Recognition of a bacterial acyloxyacyl hydrolase by a helical minibinder

The binder covers a broad face of strands and adjoining loops on its target, an acyloxyacyl hydrolase from Pseudomonadota. Much of this surface is aromatic or aliphatic, with some polar and charged groups. The binder, 68 residues long, lays two helices and a tail across it. All structures and outcomes here are computed rather than measured, and real binding may differ.

Target sequence: MAALTLALVGLQHAHAMDVTIGVGQSSESEMVYRLGLQWDFQRSWWETSTGRLTGYWDTAYSYWQGDQTSSNHSLSLSPVFVYEFAGERFRPYIEAGIGVAAFADTEIEDRDLGSSFQFEDRLGLGVRFGADQDLGLRVIHYSNAGLKNPNDGVEVYSLYYRMGF

Starting binder: DIPVLAAATHAYLFFSLTPIIMHDPDDEDGLDDEEKEEAEKAEEAHLAKLLFLTLDLAAYMFTYDDRQ

Mutations always refer to the binder. Each mutant is made from, and compared with, the best design so far, called the parent.

1. H10W/L13F/E43L/E44F is predicted to render the binder far less sticky toward the target. In the parent, His10 hydrogen-bonds to target Asp121, Glu43 pairs with target Arg43, and Leu13 and Glu44 touch target Ile98 and Trp46, respectively. The mutant cannot be placed reliably. Added bulk and lost polar partners are plausible causes, but no single mutation can be blamed.

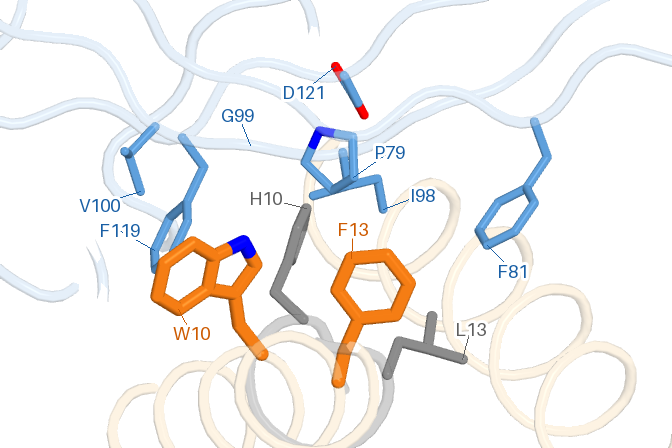
H10W and L13F near target Ile98, Phe119 and Asp121, with old side chains gray, new ones orange and target residues blue. Each close-up shows one of several predicted models, with close polar atoms joined by dashes; the text counts only contacts that most of the models share.

2. P3R/F14Y/L57P/D66N gives a predicted loss of affinity. The binder shifts: Arg3 reaches target Gly146 and Leu147, Tyr14 lacks the former contact with target Trp57, and residue 66 trades hydrogen bonds to target His141 and Ser143 for others to Asn149 and Asn151. Binder His10 also loses its bond to target Asp121. Proline may contribute by distorting the second helix.

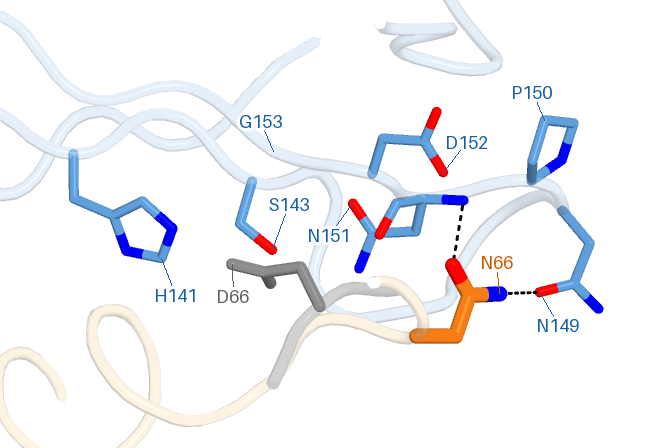
D66N beside target His141, Ser143, Asn149 and Asn151.

3. With P3G/L47Q/F62A/D66E, the binder's modelled hold on the target is far looser. No dependable arrangement emerges. The parent's Leu47 lies against target Trp45, Trp46 and Phe81, and its Phe62 spans the strands around target Leu123 and Val139. Making one polar and truncating the other could weaken both patches, while Glu66 may be too long for the aspartate's hydrogen bonds.

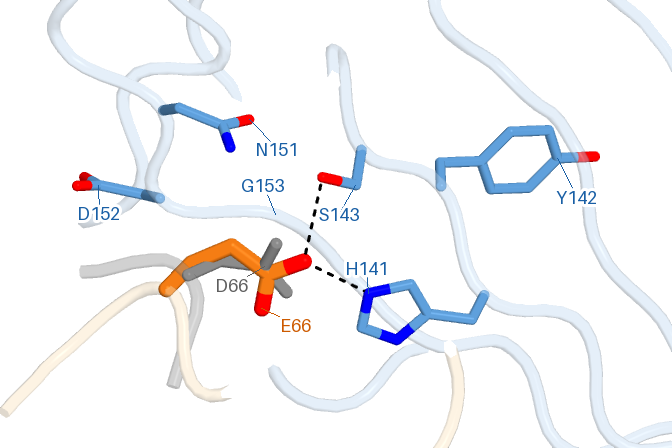
D66E beside target His141, Ser143 and Asn151.

4. With P3K/A6M/H10Q/A58Q, the predicted association seems to hold. Binder Gln10 keeps a hydrogen bond to target Asp121 but leaves Ile98, while binder Gln58 bonds to the backbone of target Gly97 and Arg122. The new Lys3 meets target Gly146, and Met6 only grazes the surface. The added hydrogen bonds may merely repay the cost of removing water from an amide. The starting design remains the parent.

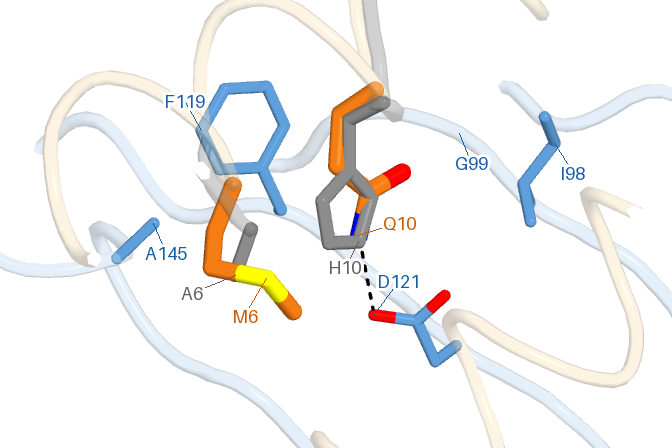
H10Q and A6M near target Phe119, Asp121 and Ala145.

5. The complex bearing F14W/I20N is predicted to be tighter than the parent's. Binder Trp14 retains target Trp57, exchanges Pro79 for Leu77, Gly99 and Val100, and hydrogen-bonds to the Leu77 backbone. Binder Asn20 gives up the isoleucine's contacts with target Arg43 and Trp45. The larger ring plausibly outweighs that loss, although the mutations are not separated. Both are carried forward.

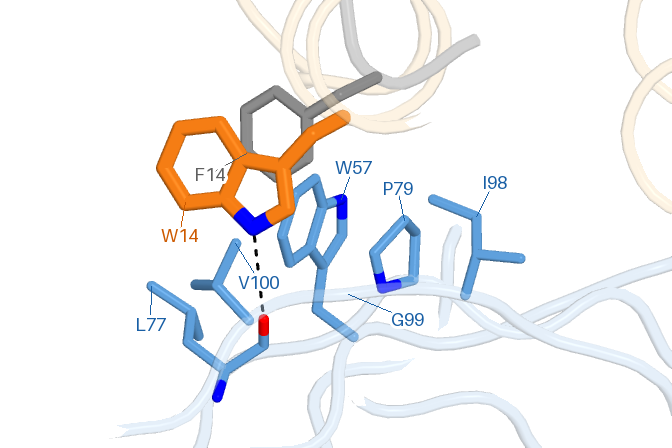
F14W among target Trp57, Leu77, Gly99 and Val100.

6. With H10Q/W14F applied, binding is expected to be greatly reduced. Binder Gln10 leaves target Asp121 for the backbone of Ile98, and binder Phe14 cannot make the indole's hydrogen bond. Binder Ala7 and Leu13 also lose contacts. Because H10Q is tolerated in mutant 4, where the Asp121 bond survives, the damage may lie in how this combination seats the first helix.

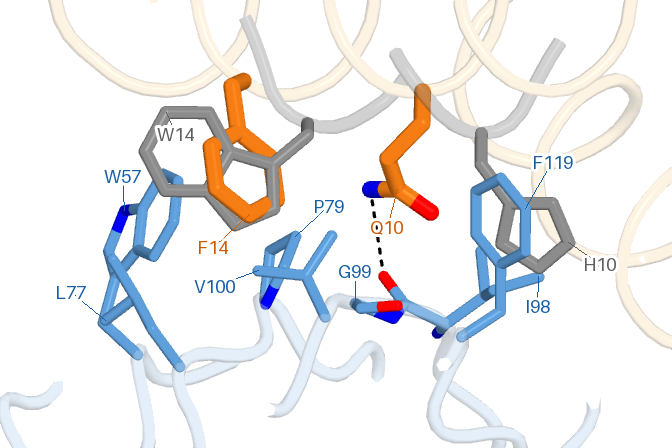
W14F and H10Q near target Trp57, Leu77, Ile98 and Phe119.

7. A7R/W14F leaves the binder, by prediction, about as sticky as the parent. Binder Arg7 keeps the alanine's contacts with target Phe119 and Leu147 and adds a hydrogen bond to the backbone of target Ala145. Binder Phe14 still touches target Leu77 but no longer bonds to it. Gain and loss may cancel, or both may be small. The parent stays.

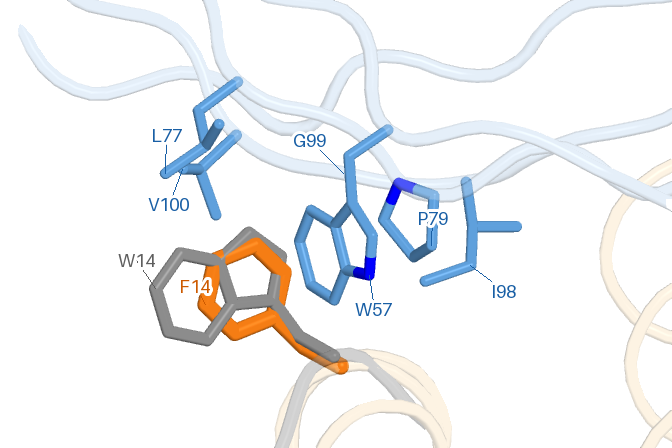
W14F among target Trp57, Leu77 and Pro79.

8. A7R/W14F/E40R/F52K gives a predicted gain in affinity. Binder Arg7 and Phe14 make the same contacts as in mutant 7, so the difference points to E40R and F52K together. Neither position touches the target consistently, and contacts do not explain the gain. Altered charge or a more polar exposed face may help. All four mutations enter the parent.

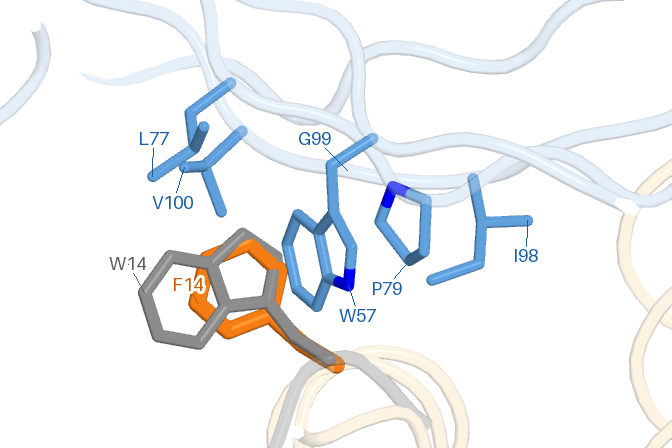
W14F beside target Trp57, Pro79, Gly99 and Val100.

9. The change R7M/F62I loosens the binder's modelled hold. Binder Met7 loses the hydrogen bond to target Ala145. Binder Ile62 retains target Arg122, Leu123 and Val139, but no longer reaches Asp121, Ile140 or His141. A compact, branched side chain probably covers these strands less well than a flat ring, though either mutation may contribute.

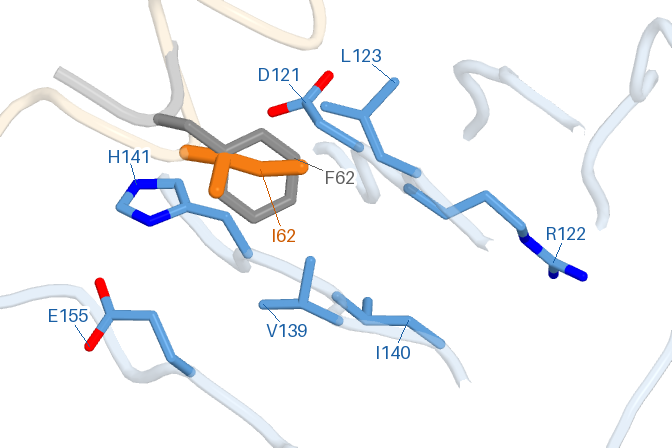
F62I against target Asp121, Leu123, Val139 and His141.

10. With L47K/Y64S, the predicted association deteriorates sharply. The mutant has no trustworthy placement. The parent's Tyr64 only brushes the target, whereas its Leu47 sits among target Trp45, Trp46, Leu53 and Phe81. A charge in that nonpolar cluster is the likelier cause, consistent with mutant 3, although neither mutant isolates position 47.

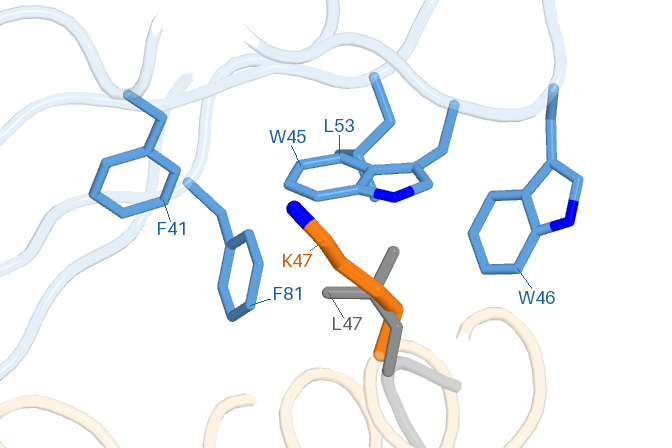
L47K, laid onto the parent's pose, among target Trp45, Trp46, Leu53 and Phe81.

11. The complex bearing N20I/Y64H is computed to be tighter than the parent's. The binder's restored Ile20 again rests on target Trp45 and makes a backbone hydrogen bond with target Arg43. Its neighbor Ile21 gains target Trp57 and Phe81, although binder Phe14 loses some contacts. Binder His64, like the tyrosine, hardly meets the target, suggesting that renewed packing at the helix end matters more. Both mutations are kept.

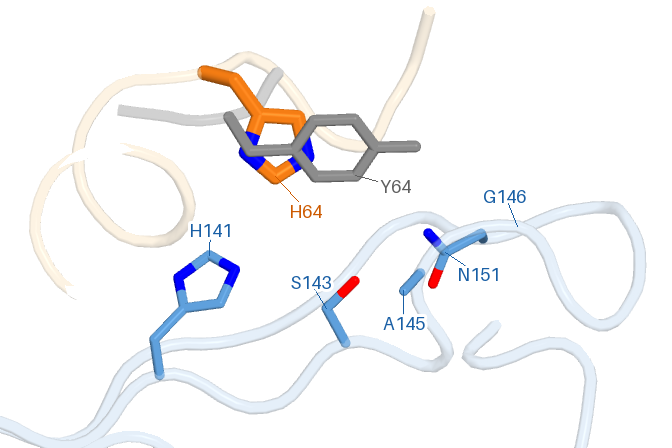
Y64H near target His141, Ser143 and Asn151.

12. With R7V/M22R applied, binding is expected to be reduced. Binder Val7 still touches target Phe119 and Leu147 but loses the arginine's bonds to the backbone of target Ala145 and Gly146. Binder Arg22 finds no lasting partner, and binder Ile21 loses target Phe81. The missing bonds, valine's branching within a helix and the new charge are all possible causes.

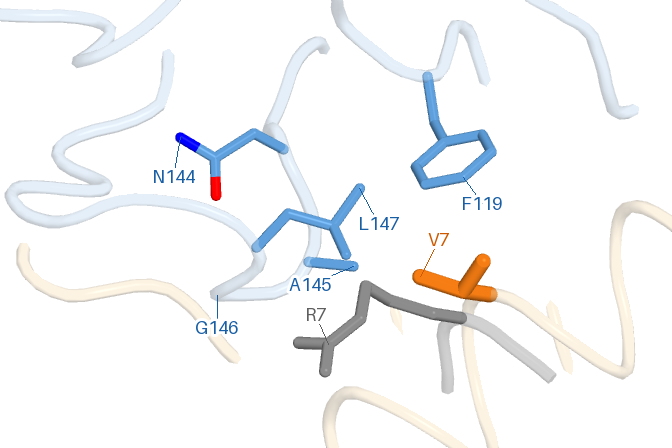
R7V beside target Phe119, Ala145, Gly146 and Leu147.

13. P3R/R7A is predicted to make the binder neither more nor less sticky. Binder Ala7 loses the same hydrogen bonds as valine while retaining target Phe119 and Leu147, and binder Arg3 settles against target Gly146. Those bonds therefore seem dispensable here, unless Arg3 compensates for them. The parent is unchanged.

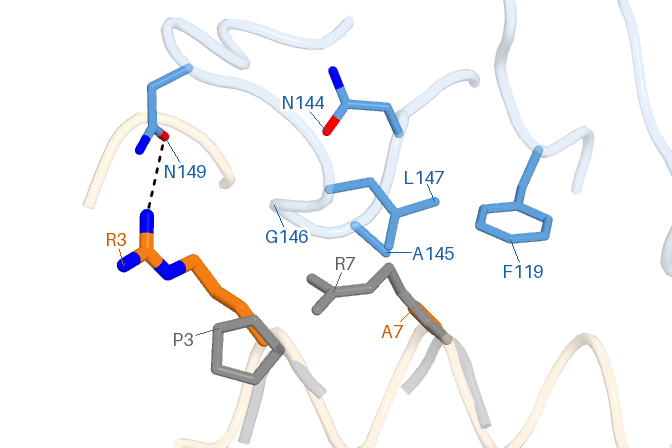
R7A and P3R near target Phe119, Gly146 and Leu147.

14. M22K/E43T gives a predicted affinity on a par with the parent's. Binder Thr43 loses the salt bridge to target Arg43 and the hydrogen bond to target Trp45, while binder Lys22 only skims the target. These polar links may be worth little because water competes for them, or new contacts by binder Phe14 may offset their loss. Neither mutation is kept.

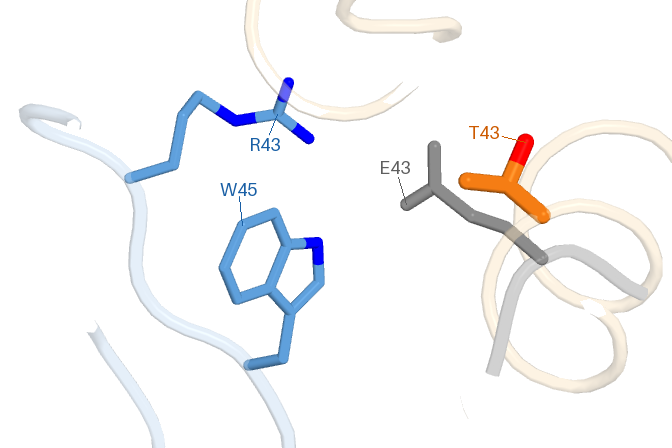
E43T beside target Arg43 and Trp45.

15. The change I21L/R67Y leaves the modelled hold looser. Binder Leu21 retains target Phe41 and Trp57 but misses Phe81. Binder Tyr67 touches target Asn151 and Asp152, losing the arginine's salt bridge to Asp152 while removing a like charge near target Arg111. Either the altered aliphatic shape or the lost ion pair could account for the decline.

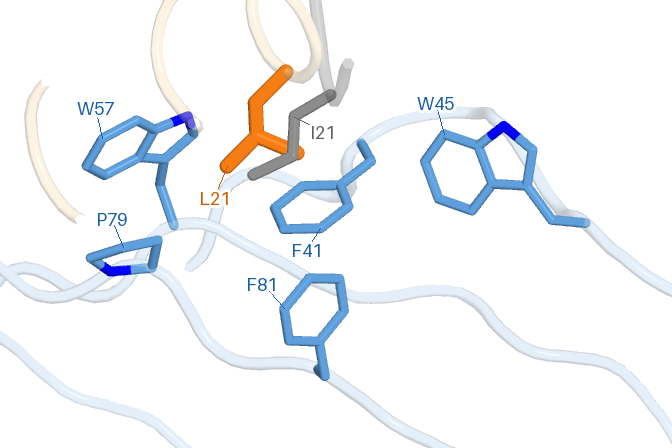
I21L among target Phe41, Trp57 and Phe81.

16. With A6V/A58V, the predicted association improves. Both of the parent's alanines scarcely reach the target. Binder Val6 now rests on target Ala145 and binder Val58 on target Leu123, with no contacts changed elsewhere. Modest nonpolar additions appear to close small gaps, whereas mutant 4, with longer side chains at both sites, shows no net gain. The pair shares the credit and is carried forward.

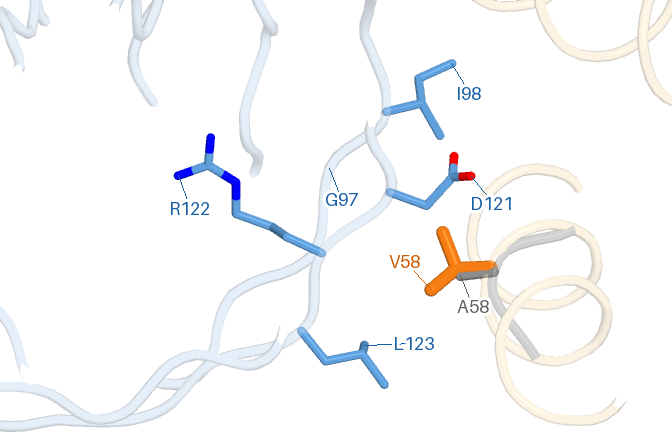
A58V near target Ile98, Asp121 and Leu123.

17. The complex bearing I21M/E44W is predicted to be looser than the parent's. Binder Trp44 extends beyond target Trp46 to Trp45 and Leu53, but binder Met21 keeps only target Trp57, losing Phe41 and Phe81. Binder Thr18 also leaves target Trp57, and binder His23 and Pro25 lose contacts with target Arg43. The added ring either fails to repay this disruption or helps cause it.

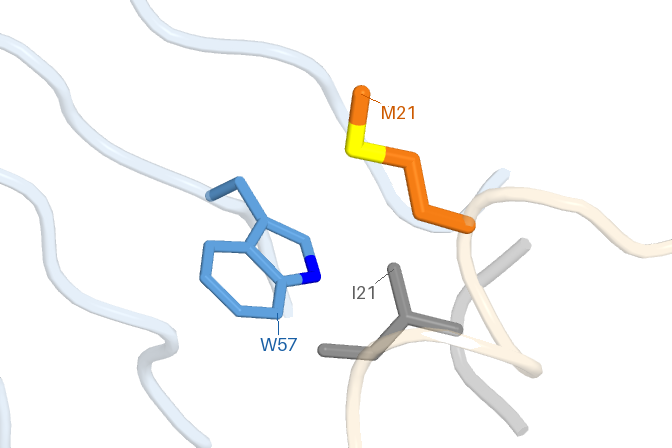
I21M beside target Trp57, with the parent laid onto the mutant's pose.

The best design overall is mutant 16, predicted to bind far better than the start, with a confidently modelled interface. It differs from the start by A6V/A7R/E40R/F52K/A58V/Y64H.

Final binder: DIPVLVRATHAYLFFSLTPIIMHDPDDEDGLDDEEKEEARKAEEAHLAKLLKLTLDLVAYMFTHDDRQ

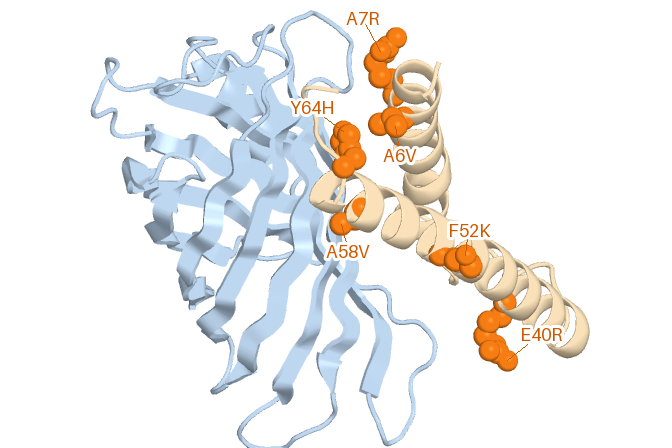
The final complex, with the target pale blue, the binder pale orange and side chains that differ from the start as orange spheres.

The predictions favor, above all, nonpolar side chains shaped to the target's surface. The aromatic region formed by target Phe41, Trp45, Trp46, Trp57 and Phe81 takes the binder's aliphatic Leu17, Ile20, Ile21, Leu47 and Leu51, with phenylalanine or tryptophan at position 14. The strands around target Leu123 and Val139 suit a broad ring at binder position 62, and valines at 6 and 58 together improve the fit.

The favored polar contacts are binder His10 with target Asp121, and binder Asp66 with target His141 and Ser143, with binder Arg67 nearby at target Asp152. Binder Arg7 can bond to a target loop, but those bonds, like the salt bridge of binder Glu43, can be lost in some combinations without predicted cost. Away from the interface, the binder's basic pair Arg40 and Lys52 is favored.

Since every mutant combines mutations, the cautions are inferences. The predictions argue against polar or charged residues at binder position 47, smaller ones at 62, replacing the isoleucine at 21, proline within the second helix, and adding several bulky side chains at once. They favor small additions that fill gaps while leaving the existing packing in place.